# Substitutions in an antibody Fv against acyl carrier protein

Target, acyl carrier protein from Bacillota: MVLEKVIELLAEYKECDSSEIKADSTFDELELDSLDTVDLLMSFEDEFNVQLEMSEEIKTVADIVAVIEKQLA

Starting Fv, numbered sequentially along each chain: VH: QVQLQESGPGLVKPSETLSLTCTVSGFSIGRYVWNWIRQPPGKGLEWIGIIIIGGITSYNSAVKSRVTISKDTSKNQFSLKLSSVTAADTAVYYCARNNLRRFKGRYFDYWGQGTLVTVSS VL: DIQMTQSPSSLSASVGDRVTITCRASQSNDYHFNWYQQKPGKAPKLLIYYASSLQSGVPSRFSGSGSGTDFTFTISSLQPEDIATYYCQQRKNEPSTFGQGTKLEIK

All structures and binding effects here are computed predictions that only experiments could confirm.

## Step 1: VH phenylalanine 103 to arginine, arginine 106 to lysine; VL proline 95 to leucine

In CDR-H3, VH Phe103 and Arg106 touched target Tyr13, and Arg106 also met target Leu35, Asp36 and Asp39. VL Pro95 made no steady contact.

Predicted binding was much stronger, and this became the parent sequence. The pose shifted: VH Arg103 hydrogen-bonded to the target's Glu31 backbone, VH Lys106 retained the Asp39 salt bridge, and VH Arg31 gained one to target Asp46. No single substitution could be credited.

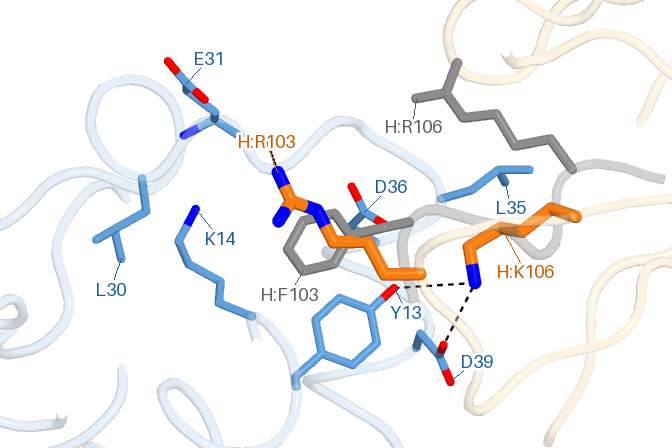
VH arginine 106 to lysine and phenylalanine 103 to arginine (old gray, overlaid on the new pose; new orange) near target Tyr13, Glu31 and Asp39 (blue). Throughout, dashed lines are the polar contacts of just the one model drawn; only those that persist from model to model count as bonds in the text.

## Step 2: VH tyrosine 32 to aspartate, lysine 106 to tyrosine; VL asparagine 93 to aspartate

VH Tyr32 grazed target Met42, VH Lys106 paired with Asp39, and VL Asn93 bonded to Ser34's backbone.

The variant came out far behind in the prediction. The salt bridge vanished and VL Asp93 sat near target Asp33, suggesting a poor charge match to this acidic surface.

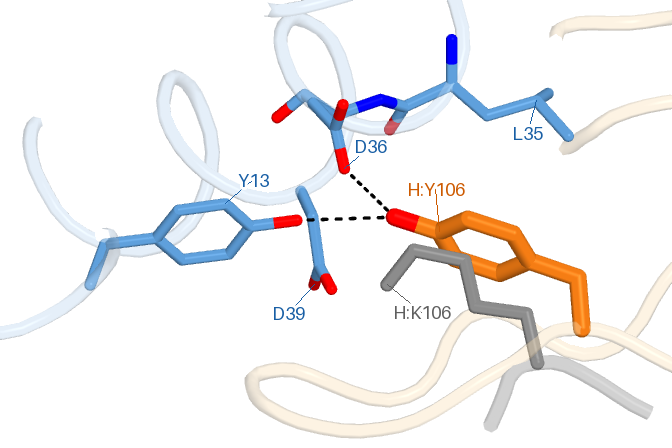
VH lysine 106 to tyrosine near target Tyr13, Asp36 and Asp39.

## Step 3: VH asparagine 98 to phenylalanine, asparagine 99 to histidine; VL tyrosine 31 to lysine

Only VH Asn98, in CDR-H3, reached the target, brushing Leu35.

Predicted binding was improved, and all three substitutions were kept. VH Phe98 settled against target Leu35, plausibly a better hydrophobic match, while VH Arg101 gained a salt bridge to target Asp39.

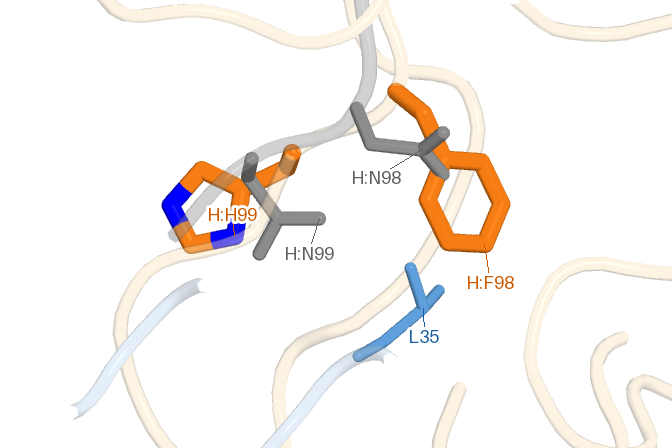
VH asparagine 98 to phenylalanine and asparagine 99 to histidine, with target Leu35.

## Step 4: VH isoleucine 52 to valine, arginine 103 to tyrosine; VL asparagine 93 to histidine

VH Ile52 skimmed target Leu35, Val38 and Met54, VH Arg103 touched Tyr13, and VL Asn93 bonded to Ser34.

Predicted binding was weaker. VH Tyr103 reached more of the target, but VH Arg101 lost its Asp39 salt bridge, perhaps outweighing the extra packing.

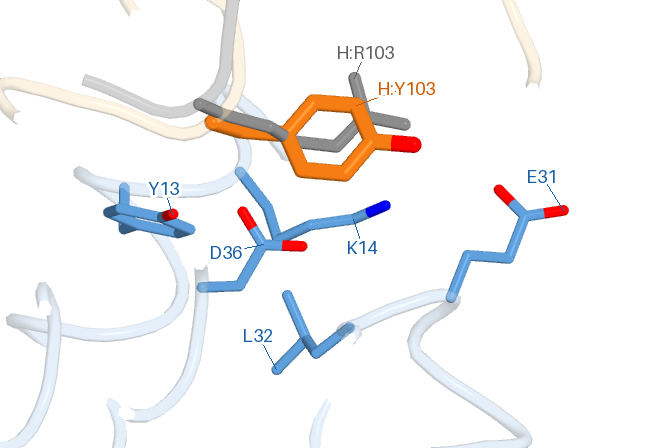
VH arginine 103 to tyrosine near target Tyr13, Lys14 and Asp36.

## Step 5: VH leucine 100 to tyrosine, arginine 101 to asparagine

In CDR-H3, Leu100 lay against target Leu35 and Asp39, while Arg101 engaged target Asp39, Met42 and Ser43.

This variant was predicted to bind far more weakly. It could not be placed reliably, so contacts offered no explanation.

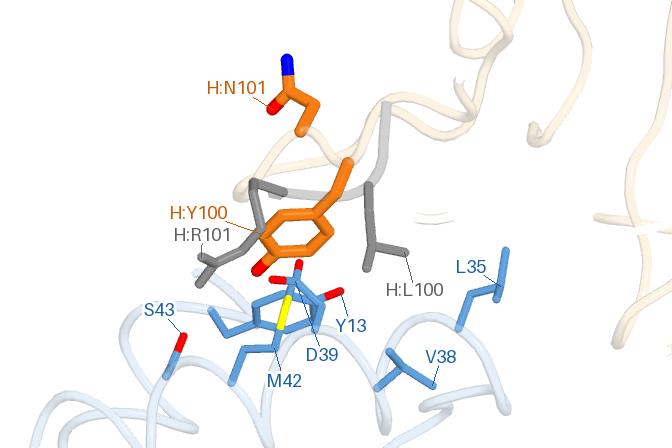
VH leucine 100 to tyrosine and arginine 101 to asparagine, overlaid on the parent's pose near target Asp39 and Met42.

## Step 6: VH isoleucine 56 to phenylalanine, arginine 102 to valine, arginine 103 to phenylalanine

VH Ile56 grazed target Met54, the VH Arg102 backbone bonded to Asp39, and VH Arg103 touched Tyr13.

Predicted binding was reduced. VH Phe103 packed broadly, but salt bridges to target Glu45 and Asp39 disappeared elsewhere. Removing two positive charges may also have hurt.

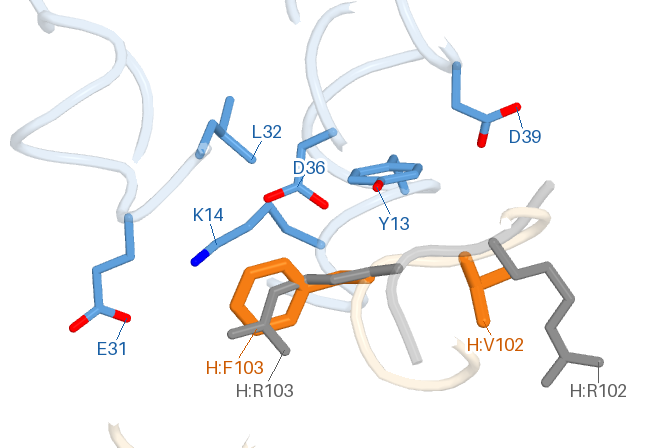
VH arginine 103 to phenylalanine and arginine 102 to valine near target Tyr13 and Asp39.

## Step 7: VH isoleucine 53 to leucine, lysine 106 to isoleucine; VL glutamate 94 to leucine

VH Ile53 touched target Val38 and Met42; VH Lys106 bonded to Tyr13, Asp36 and Asp39; VL Glu94 bonded to Ser34.

Predicted binding was much weaker. The replacements offered only packing, and losing the lysine's salt bridges and the glutamate's hydrogen bond probably mattered.

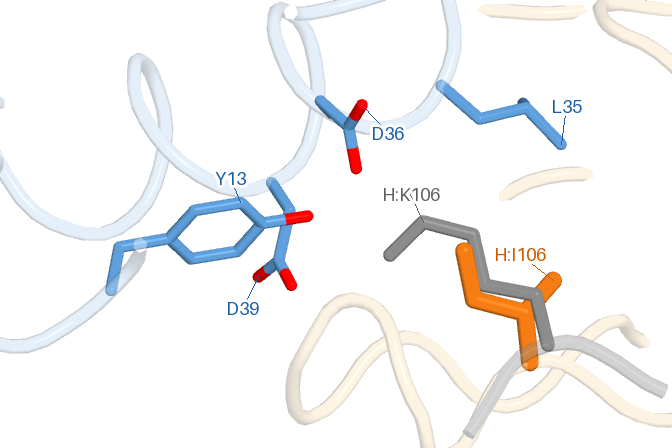
VH lysine 106 to isoleucine near target Leu35, Asp36 and Asp39.

## Step 8: VH isoleucine 53 to methionine, arginine 101 to isoleucine, arginine 102 to leucine

In CDR-H2, Ile53 rested on target Val38 and Met42, while both CDR-H3 arginines contacted target Asp39.

The design came out behind in the prediction. VH Met53 reached target Leu41 and Met54, but the other replacements only brushed Asp39, an unlikely partner for hydrophobic side chains.

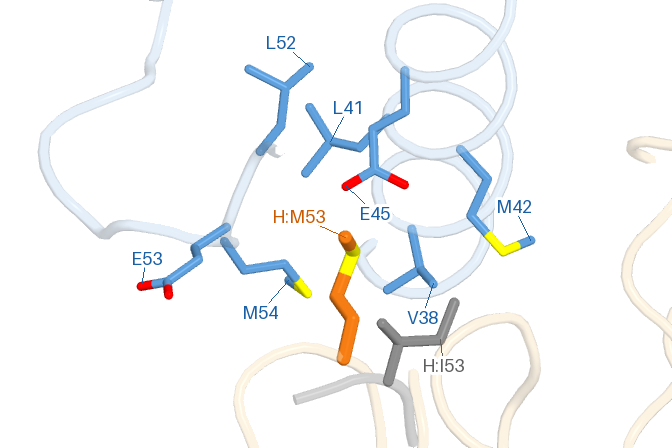
VH isoleucine 53 to methionine near target Val38, Leu41 and Met54.

## Step 9: VH isoleucine 52 to phenylalanine, leucine 100 to serine; VL arginine 91 to asparagine

All three residues bordered target Leu35, and VL Arg91 formed a salt bridge with target Asp33.

Predicted binding was greatly reduced. No dependable pose emerged, leaving the cause unresolved.

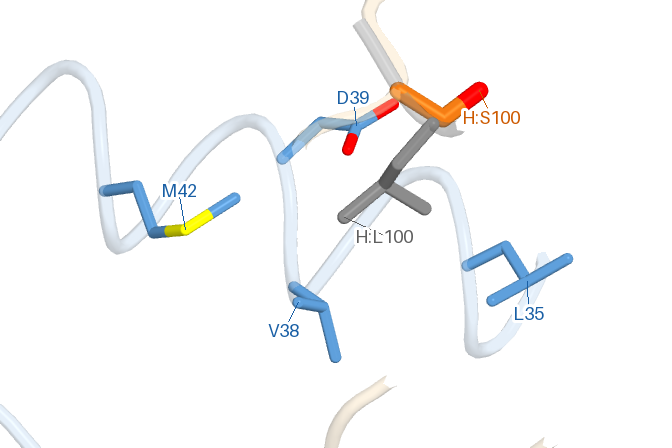
VH leucine 100 to serine, with target Leu35 and Asp39.

## Step 10: VH phenylalanine 98 to leucine; VL arginine 91 to phenylalanine, asparagine 93 to glycine

VH Phe98 touched target Leu35. In CDR-L3, Arg91 paired with target Asp33 and Asn93 with Ser34.

The prediction put this variant far behind. VH Leu98 still met Leu35, but both VL positions lost their polar bonds, the likelier cause.

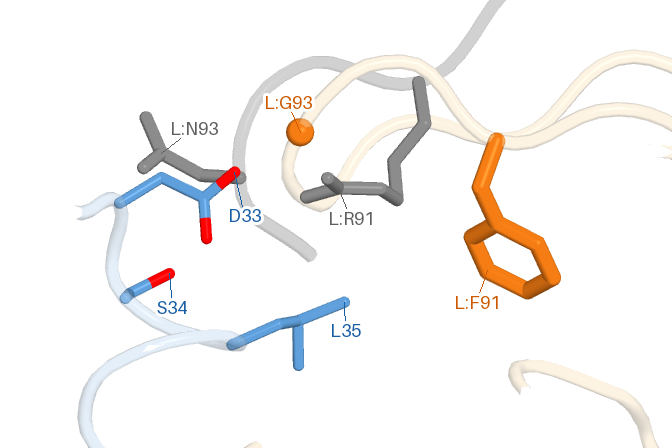
VL asparagine 93 to glycine and arginine 91 to phenylalanine near target Asp33 and Ser34.

## Step 11: VH isoleucine 52 to leucine, isoleucine 53 to proline, arginine 102 to glycine

VH Ile52 made glancing contacts, VH Ile53 touched target Val38 and Met42, and the VH Arg102 backbone bonded to Asp39.

The variant was predicted to bind more tightly and became the parent sequence. VH Pro53 stayed on Val38, and VH Gly102 kept the backbone bond, which needed no side chain. The contacts did not explain the gain.

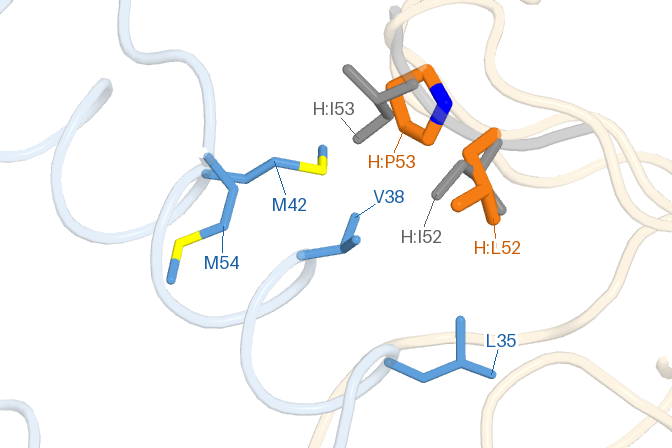
VH isoleucine 53 to proline and isoleucine 52 to leucine near target Leu35 and Val38.

## Step 12: VH arginine 31 to valine, phenylalanine 98 to tryptophan, lysine 104 to asparagine

In CDR-H1, Arg31 paired with target Glu45 and Asp46. VH Phe98 touched target Leu35, and VH Lys104 paired with Glu15.

Predicted binding was weaker. VH Trp98 retained Leu35 and CDR-H1 gained packing, but apparently not enough to replace the lost salt bridges.

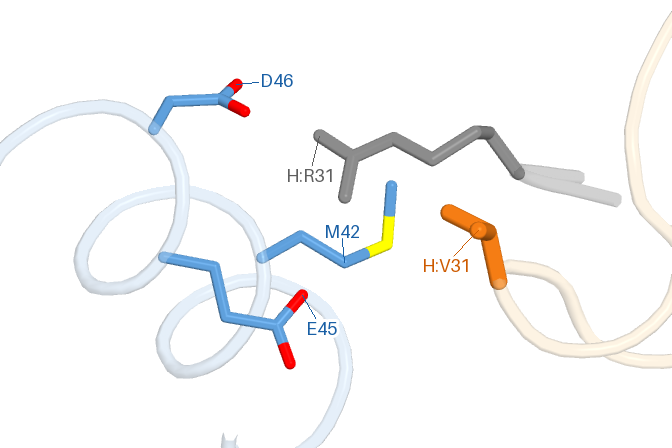
VH arginine 31 to valine near target Met42, Glu45 and Asp46.

## Step 13: VH leucine 52 to phenylalanine, arginine 101 to glutamine, arginine 103 to glutamate

VH Leu52 skimmed target Leu35 and Val38, VH Arg101 now only grazed Asp39, and VH Arg103 touched Tyr13.

These substitutions reduced predicted binding. VH Phe52 packed more widely and VH Glu103 paired with target Lys14, but repulsion from nearby target Asp36 may have offset both.

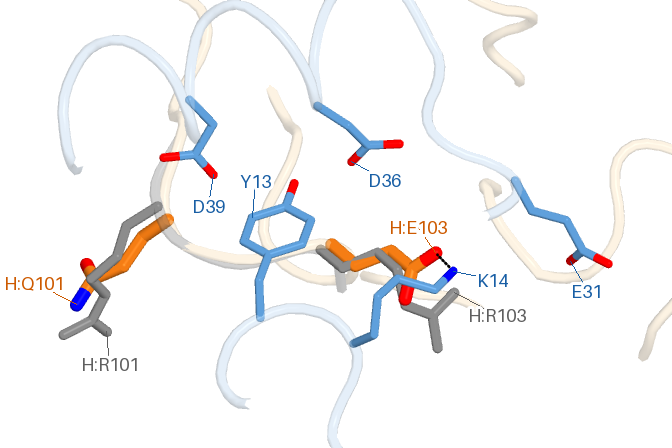
VH arginine 103 to glutamate and arginine 101 to glutamine near target Lys14, Asp36 and Asp39.

## Step 14: VH glycine 102 to tryptophan; VL glutamate 94 to tryptophan

The VH Gly102 backbone bonded to target Asp39, and VL Glu94 to Ser34.

Predicted binding was far weaker. VH Trp102 kept its bond, whereas VL Trp94 traded its own for packing. That loss, or the added bulk, may have been responsible.

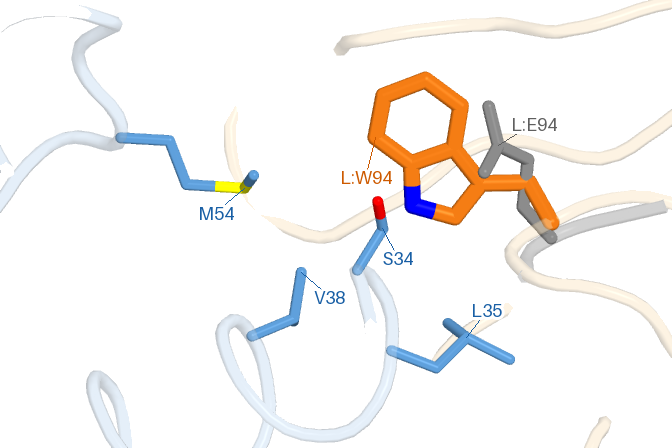
VL glutamate 94 to tryptophan near target Ser34, Leu35 and Met54.

## Step 15: VH arginine 31 to tryptophan, lysine 106 to asparagine; VL glutamate 94 to histidine

VH Arg31 paired with target Glu45 and Asp46, VH Lys106 with Asp36 and Asp39, and VL Glu94 with Ser34.

The variant fell far behind in the prediction. Its pose was too uncertain to interpret, although removing both positive charges plausibly contributed.

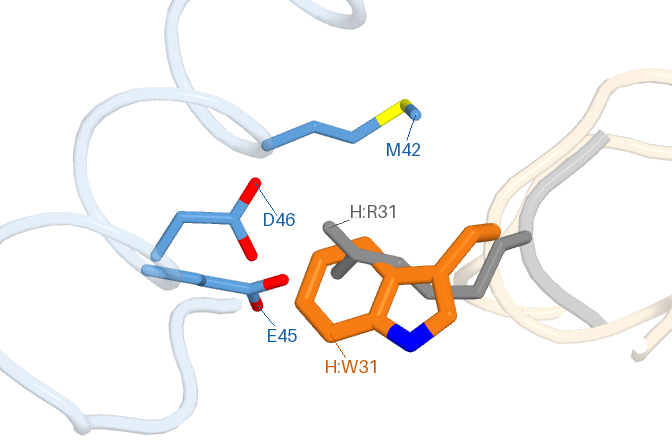
VH arginine 31 to tryptophan, with target Met42, Glu45 and Asp46.

## Step 16: VH leucine 100 to tyrosine, glycine 105 to phenylalanine

VH Leu100 lay against target Leu35, Val38 and Asp39; VH Gly105 had no lasting contact.

Predicted binding was stronger, and both substitutions joined the parent sequence. VH Tyr100 touched Val38 and Asp39 while VH Phe105 found no steady partner, leaving the gain unexplained. Tyrosine's tolerance here suggested that step 5 suffered from its asparagine or its different background.

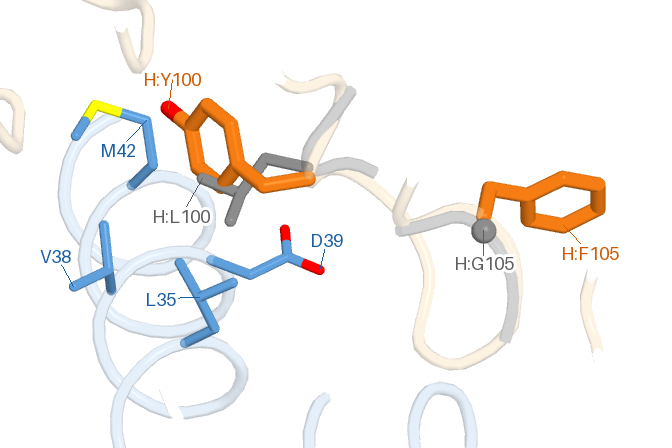
VH leucine 100 to tyrosine and glycine 105 to phenylalanine, with target Val38 and Asp39.

## Step 17: VH arginine 101 to asparagine; VL arginine 91 to tyrosine, asparagine 93 to serine

VH Arg101 grazed target Asp39, VL Arg91 paired with Asp33, and VL Asn93 bonded to Ser34.

Predicted binding was sharply reduced. VL Ser93 still bonded to Ser34, but the Asp33 salt bridge disappeared, a probable cost. VH Asn101, shared with step 5, may also have hurt.

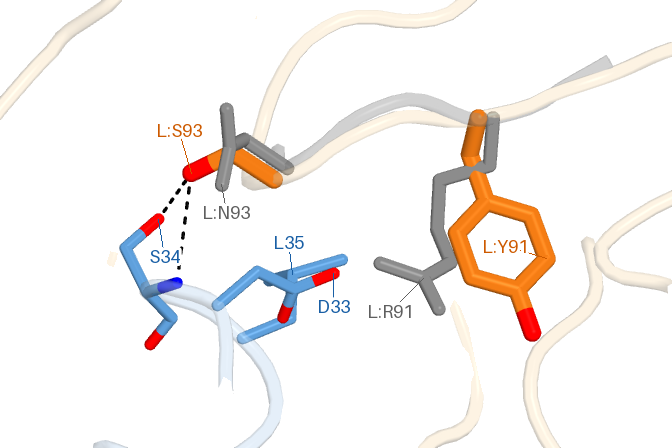
VL asparagine 93 to serine and arginine 91 to tyrosine near target Asp33 and Ser34.

## What this target wants from a binder

The best design combined steps 1, 3, 11 and 16, and was predicted to bind far more tightly than the starting Fv.

Final sequence: VH: QVQLQESGPGLVKPSETLSLTCTVSGFSIGRYVWNWIRQPPGKGLEWIGIILPGGITSYNSAVKSRVTISKDTSKNQFSLKLSSVTAADTAVYYCARFHYRGRKFKYFDYWGQGTLVTVSS VL: DIQMTQSPSSLSASVGDRVTITCRASQSNDKHFNWYQQKPGKAPKLLIYYASSLQSGVPSRFSGSGSGTDFTFTISSLQPEDIATYYCQQRKNELSTFGQGTKLEIK

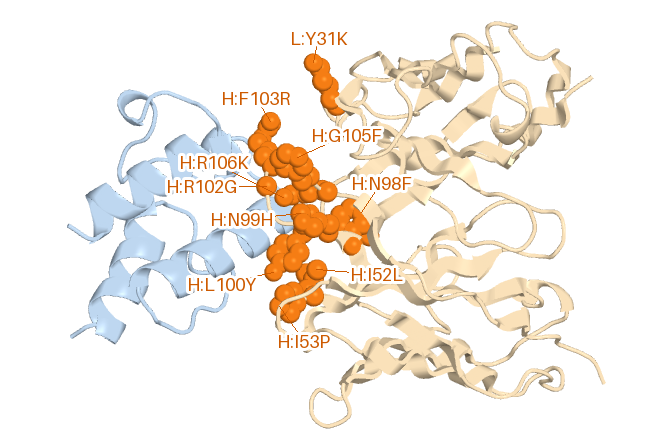
The final complex, with the target pale blue, the binder pale orange and substituted side chains as orange spheres.

The predictions favored positive side chains facing the target's acids: VH Lys106 at Asp36 and Asp39, VH Arg31 at Asp46, VH Lys104 at Glu15, and VL Arg91 at Asp33. They also favored hydrogen bonds from VL Asn93 and Glu94 to target Ser34, VH Arg103 against target Tyr13, and rings at VH 53, 98 and 100 over the target's hydrophobic Leu35 and Val38.

They disfavored exchanging those charged or polar residues for hydrophobic ones, even when packing increased, and adding acids beside target Asp33 or Asp36. Because substitutions always came in groups, these single-position preferences remained inferences.